A phenylalanine sits in a loop of our target, with two leucines close by, and the nanobody we start from gathers several CDR2 side chains around its ring. That target is LolA, the outer membrane lipoprotein carrier protein, from Crocinitomicaceae.

Here is the target: MKPVLLLFIFISLNIYAQEVPLTETELKAFTTRIETETKKLTSLTTDFEQQKHLAFLSNDIQSYGKMFLRADGALKWSYTEPNKYSVIFKNNAIYINDNGKKSTVSGDQDMFKKINHLIAGSVSGKLFNDNDFSIRYFKVDNEIKVKLIPDNKTLKKYLTEVHLYFPQNEALVSKVKLIEPSGDYTLILFKNKKLNVKIDPNIFKH

And here is the starting nanobody: EVQLVESGGGLVQAGGSLRLSCVASGINFSNRVLAWYRQPPGNERDWVATIYKTETKYADSVKGRFTVSRDNAKNTLYLQMNSLEPEDTATYYCWDSDLFIWGQGTLVTVSS

A model of the two together, with the target as the first chain:
């Protein structure tokens, strides 16, 4: 039974050694790569998978859909499974279509807007100059991990951290993690990204 | 407009009961993660209870006294509050965890 003890030691070391802050040179290379690629970007379409983890559930809640992003910052989340609905963020406003029933979200619902601004900004290369968050940059495994920590007292009650993951050789976010104070979280994975394909203008119509 | 509208708040004596309701319009509550939060006067909002389908979780301060439930046909979330204490005085908010949106709140005042 000696192999079990060796496994325990390696697990502990890996947890601490996985996140290393970016050097100034690495950060400049990262930000330059993102800026360069966003000058070329007119649109993005991607599949997404969403896992919502609640500690009291045996299994995570799985959702699936497509995300559409236009260079002007218009963003659509189109959920297809298990429930069909869509959310459009454009011109600092939010529009919802719940299985054909159209509605808007009040302007005083700030948190959803802030999260969508971060995601749209990360994909469009407009780096995170939001006064509501402190931003830290790490390398971990073969990814760059960006931690956004809310500075706003109100945001801190609902959102402990936002983590954005960029594959080492890419300028586009591949994974987003939204962490709540309870330890519950939402994980969004982007797959099958297609850049600069023409998006039907009706996609962003409400 | 998406709206979460809380009701059922009011003034109640310690030891009493209230039932809060949250009616949704513009979205369907079915299969959503829903919660109650409360904001005591002069304090931040604190989590009270979460429900997904039939599974529930409660803050320690309300376990055994509060019950969260839902009626999907009425698009309504409920909070049954029993054995109320003055420390339960707060504005109570309905929360949709999938969209991160709030209701307008309903005030509960518990007097001694």

Every interface here is predicted, and every shift in binding is computed rather than measured. Residues are numbered sequentially along each chain, with no antibody scheme. Each design makes one change to the best binder so far, which we call the parent.

## Design 1: N28S

We begin in CDR1 with N28S. The asparagine uses its backbone to hydrogen-bond with target D98. The N28S variant probably binds better, by the model's prediction, and it becomes the parent. Serine keeps the same backbone bond, so the contacts don't explain the gain.

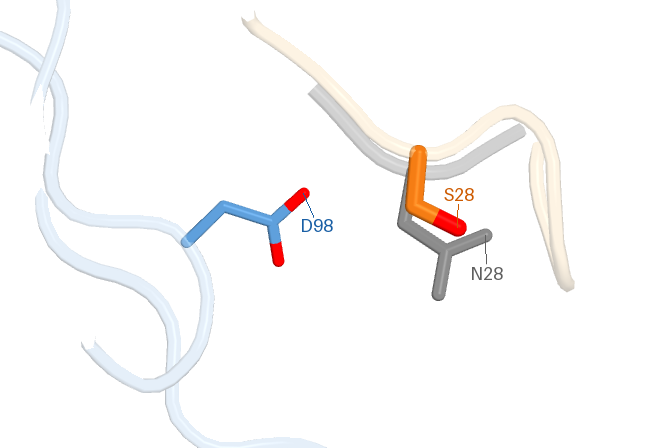
N28S beside target D98, with the old side chain in gray, the new one in orange and the target in blue. The close-ups each come from a single predicted structure, whose polar contacts are dashed; the text follows the consensus of the predictions, so the two can differ.

## Design 2: T56A

T56A trims a CDR2 threonine that only grazes target F56, our loop phenylalanine. From what the model says, it likely has no real effect on binding, and the parent stays. Alanine grazes the ring too, which suggests that neither side chain contributes much.

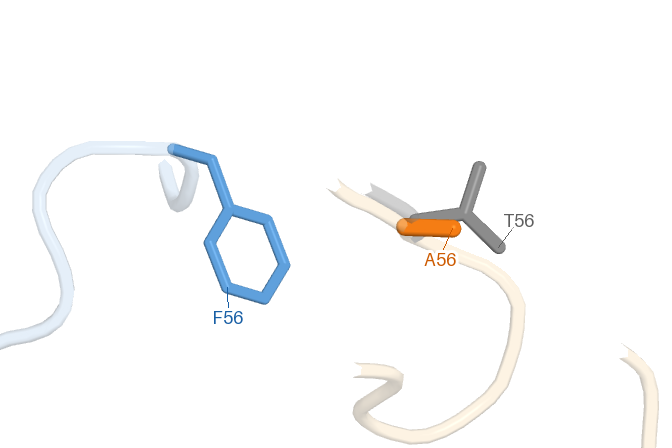
T56A beside target F56.

## Design 3: Y52I

Also in CDR2, Y52I replaces a tyrosine lying against target L57 and I61. Introduced into the binder, it compromises the predicted affinity. Isoleucine still reaches both residues, but binder R32 loses its hold on target Y85, despite new contacts elsewhere. Perhaps a flat ring covers this hydrophobic patch better than a branched chain.

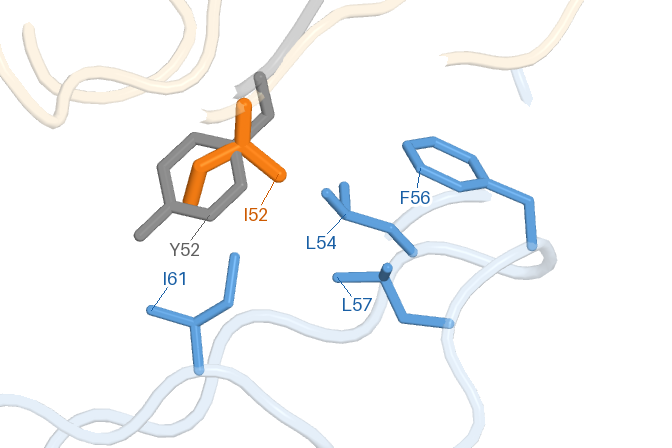
Y52I with target L54, F56, L57 and I61.

## Design 4: L99K

Now to CDR3, where L99K replaces a leucine nestled against target I96 and F112. For this variant, the computed affinity declines. Lysine keeps F112 and trades I96 for target Y85, while binder R32 swaps its Y85 hydrogen bond for a salt bridge with target D98. The likely cost is putting a charge among greasy side chains, where it is poorly solvated.

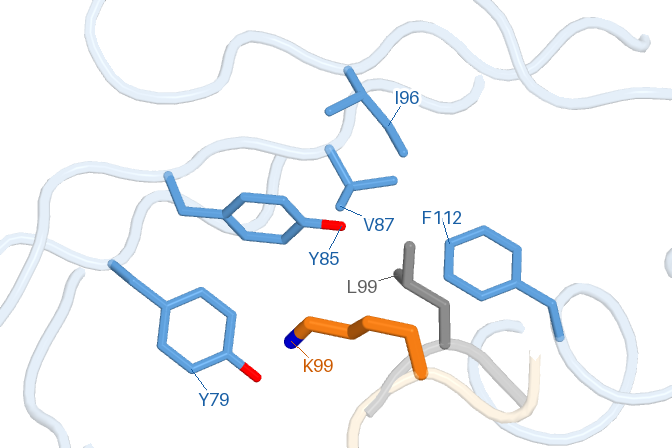
L99K among target Y79, Y85, V87, I96 and F112.

## Design 5: Y52R

Y52R puts arginine in place of the ring that covers target L57 and I61. Here the predicted consequence is that binding worsens. Arginine holds I61 but lets go of L57, and contacts gained elsewhere don't compensate. A flexible, charged chain seems a poor substitute for an aromatic face.

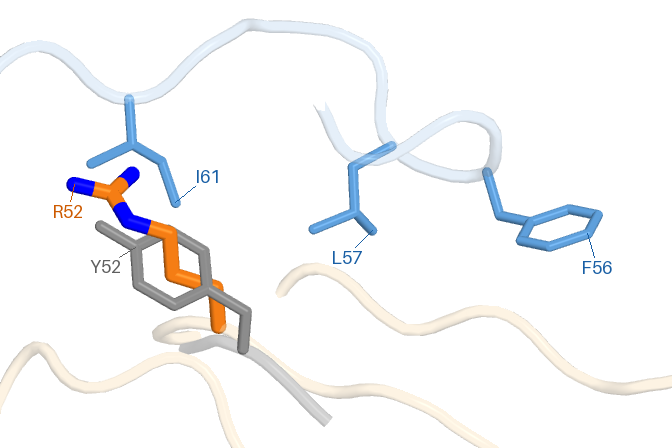
Y52R with target F56, L57 and I61.

## Design 6: E55Y

E55Y changes a CDR2 glutamate that leans on target F56 and L57 and hydrogen-bonds to both the backbone and side chain of target S58. The modelled effect on binding is unfavorable. Tyrosine retains only L57, and binder R45 ends up near the like charge of target K157. The bulky ring may not fit the loop as the acid does.

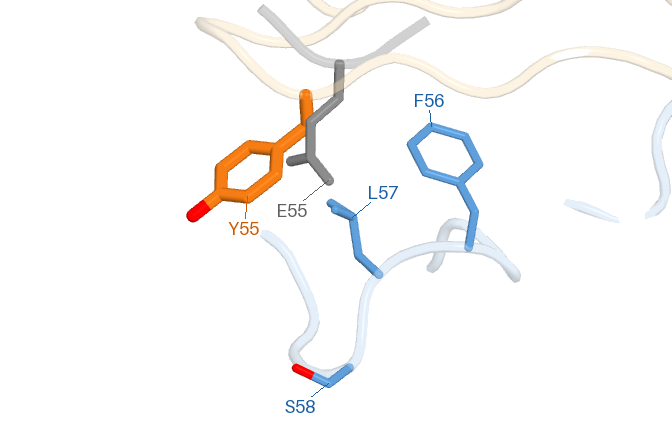
E55Y against target F56, L57 and S58.

## Design 7: E55D

E55D shortens that same glutamate, the partner of target F56, L57 and S58, by one carbon. We expect this variant to bind about equally, so the parent stands. Aspartate gives up the S58 hydrogen bonds but stays against F56 and L57. Those bonds therefore look dispensable, and tyrosine's trouble more likely lies in its bulk, the missing charge or the loss of F56.

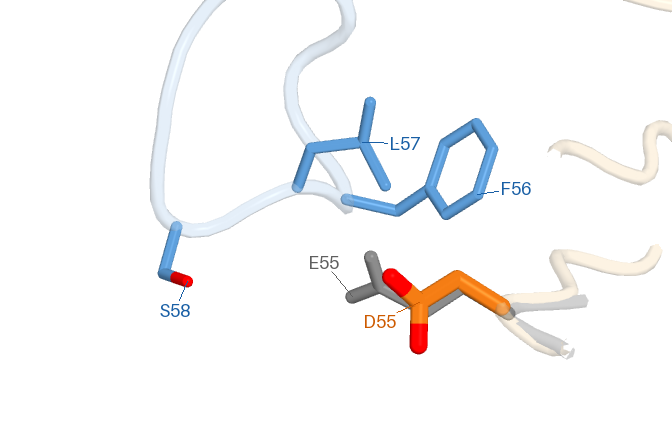
E55D against target F56, L57 and S58.

## Design 8: V33W

Back in CDR1, V33W replaces a valine that touches target K52 and L54. The model says this likely diminishes binding by a large margin. Tryptophan keeps both neighbors and extends to target E180 and D184, while binder R32 comes away from target Y85. Touching more of the target is evidently not enough: the big ring probably crowds the site and presses nonpolar surface against acids.

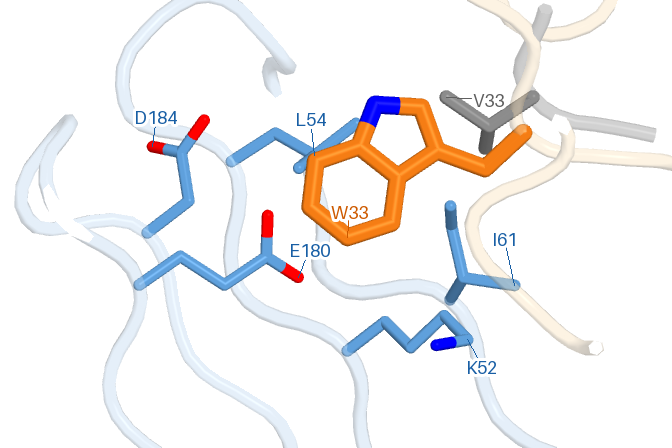
V33W with target K52, L54, I61, E180 and D184.

## Design 9: L99I

L99I moves the branch point of the CDR3 leucine that meets target I96 and F112. With it in the binder, predicted affinity is conserved, and we keep the parent. Like lysine, isoleucine trades I96 for target Y85, keeps F112 and costs binder R32 its hydrogen bond. Since those shifts are tolerated here, charge looks the more likely culprit in L99K.

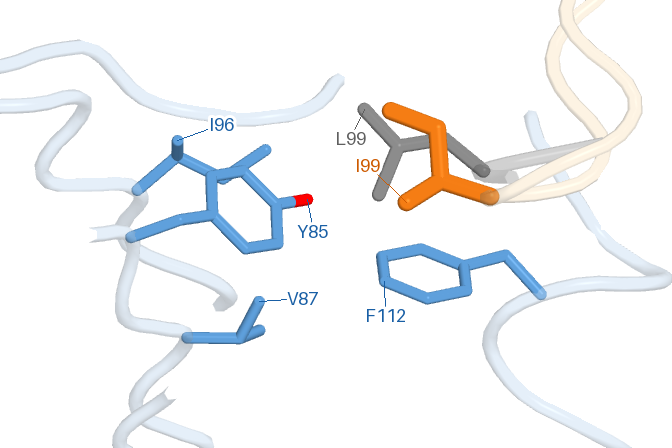
L99I among target Y85, V87, I96 and F112.

## Design 10: S28R

S28R replaces the serine we carried forward, whose backbone bonds to target D98. For this variant, the modelled affinity falls. Arginine keeps that bond, adds a salt bridge to D98 and touches target N99, while binder F100 loses target M111. The local contacts don't explain the drop, though immobilizing a long, charged side chain may cost more than the bridge returns.

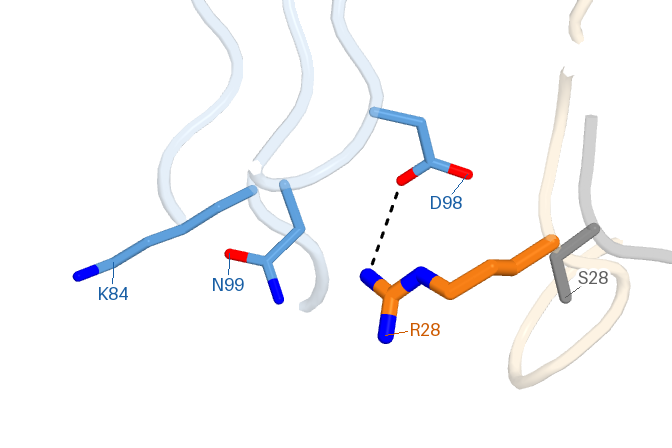
S28R near target K84, D98 and N99.

## Design 11: I101P

I101P alters a CDR3 isoleucine resting on target V105 and Q109. The consequence, as computed, is weaker binding. Proline leaves V105 and only brushes Q109, and neighboring binder W102 loses its backbone hydrogen bond to Q109. Proline probably both removes useful hydrophobic surface and constrains the end of the loop.

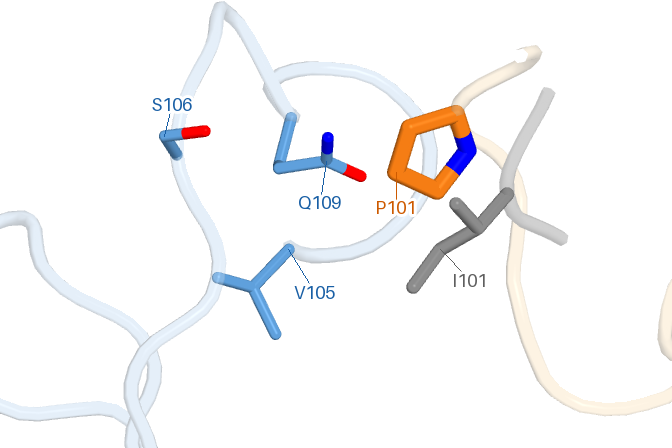
I101P with target V105, S106 and Q109.

## Design 12: V33S

V33S puts a small polar residue where valine meets target K52 and L54. Its predicted effect on binding is unfavorable. Serine hardly reaches L54, K52 drops out, and binder R32 again parts from target Y85. If tryptophan overfills this space, serine seems to leave it underfilled.

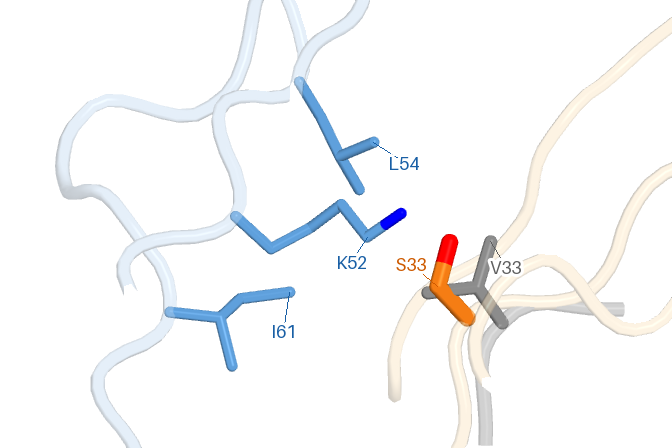
V33S with target K52, L54 and I61.

## Design 13: Y52P

With Y52P we return to the tyrosine over target L57 and I61. This variant is predicted to bind far worse. Proline touches only L57, binder E55 slips off target F56, and binder R32 leaves target Y85. Beyond removing the ring, proline may distort CDR2, which would account for the size of the loss.

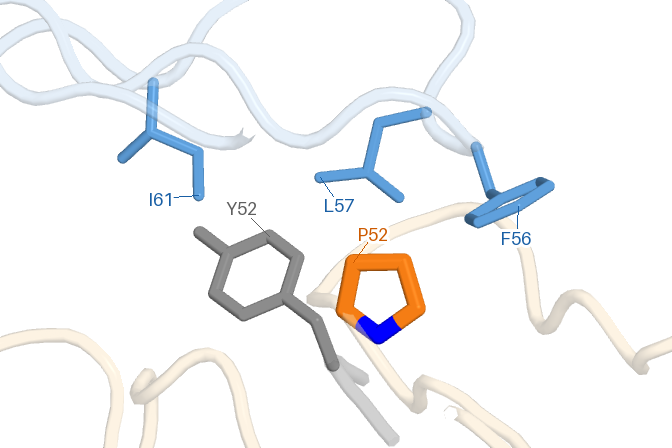
Y52P with target F56, L57 and I61.

## Design 14: R32L

R32L changes the CDR1 arginine itself, which lies against target Y85 and hydrogen-bonds to it. According to the model, this likely diminishes binding. Leucine finds no lasting contact with the target. Presumably it lacks the reach and the polar tip to engage Y85, and nothing replaces the lost interaction.

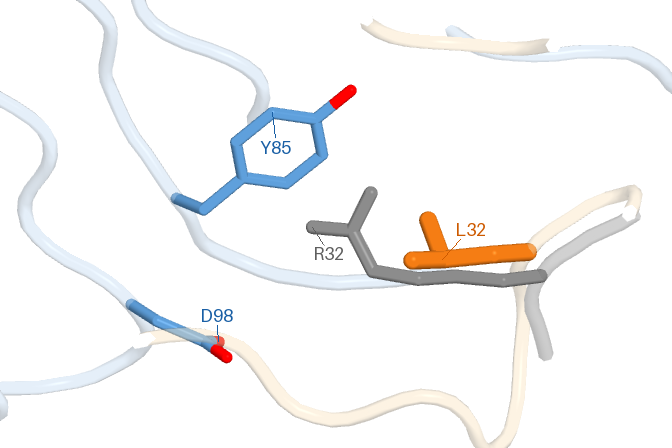
R32L near target Y85 and D98.

## Design 15: V33I

V33I adds one carbon to the valine beside target K52 and L54. Introduced into the binder, it improves the predicted affinity, and N28S+V33I becomes the parent. Isoleucine keeps L54 and exchanges K52 for target I61. Elsewhere, binder F100 gains target F112, and binder W102 loses its bond to target Q109. Set against serine and tryptophan, this suggests a hydrophobic space with just a little room beyond valine.

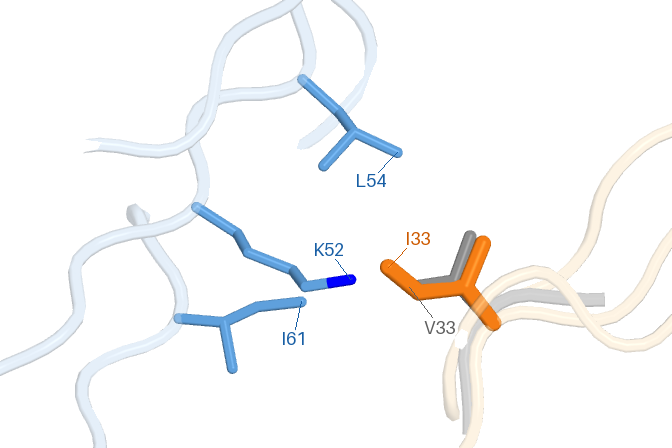
V33I with target K52, L54 and I61.

## Design 16: S97K

In CDR3, S97K replaces a serine that makes only glancing contact with target K52 in the parent. For this variant, the computed affinity improves, and we keep the change. Lysine lies along target L54 and forms a salt bridge with target E180. Its carbon chain and charged tip each find a suitable partner, which apparently outweighs binder R32 losing target Y85.

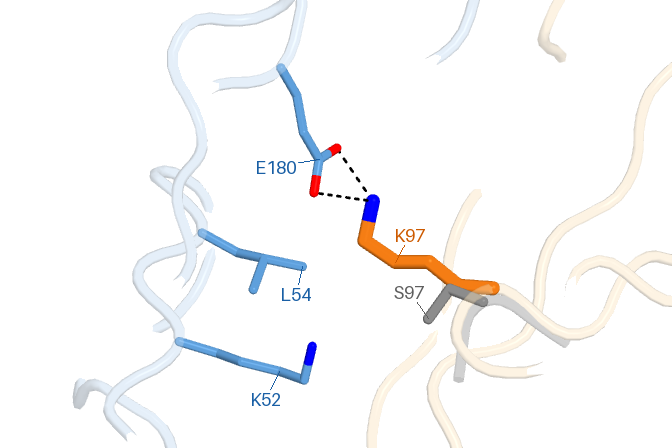
S97K with target K52, L54 and E180.

## The resulting binder

Our best design is N28S+V33I+S97K. It is predicted to bind far better than the starting nanobody, and its interface is modelled with confidence.

Here is its sequence: EVQLVESGGGLVQAGGSLRLSCVASGISFSNRILAWYRQPPGNERDWVATIYKTETKYADSVKGRFTVSRDNAKNTLYLQMNSLEPEDTATYYCWDKDLFIWGQGTLVTVSS

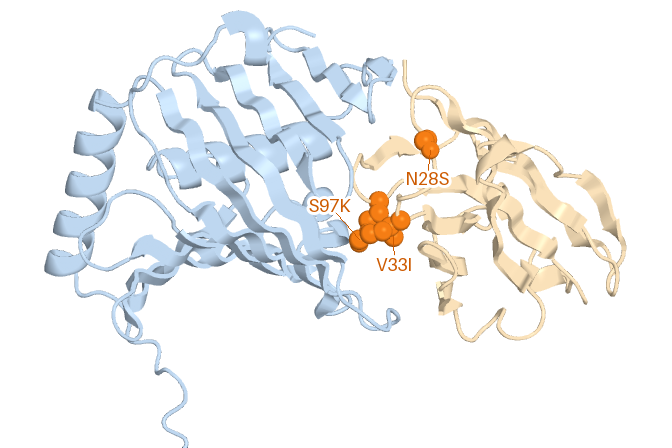
The whole complex, with the target in pale blue, the binder in pale orange and the side chains of N28S+V33I+S97K as orange spheres.

So what does this target want? The predictions favor well-fitted hydrophobic cover over target L54, F56, L57 and I61. On the binder, that means isoleucine at 33, tyrosine at 52 and either acid at 55, while 56 accepts threonine or alanine. CDR3 covers another greasy region, with leucine or isoleucine at 99 against target F112 and isoleucine at 101 against target V105. Between them, binder F100 meets target M111, F112, I115 and Y158, although no design tests it.

Among the polar contacts, the predictions favor serine at binder 28, with its backbone bonded to target D98, and lysine at 97, within reach of target E180. They also prefer arginine to leucine at 32, though its Y85 contact is absent from the final design. They disfavor proline at 52 or 101, a positive charge at 28, 52 or 99, tyrosine at 55, and either a very bulky or a small polar side chain at 33.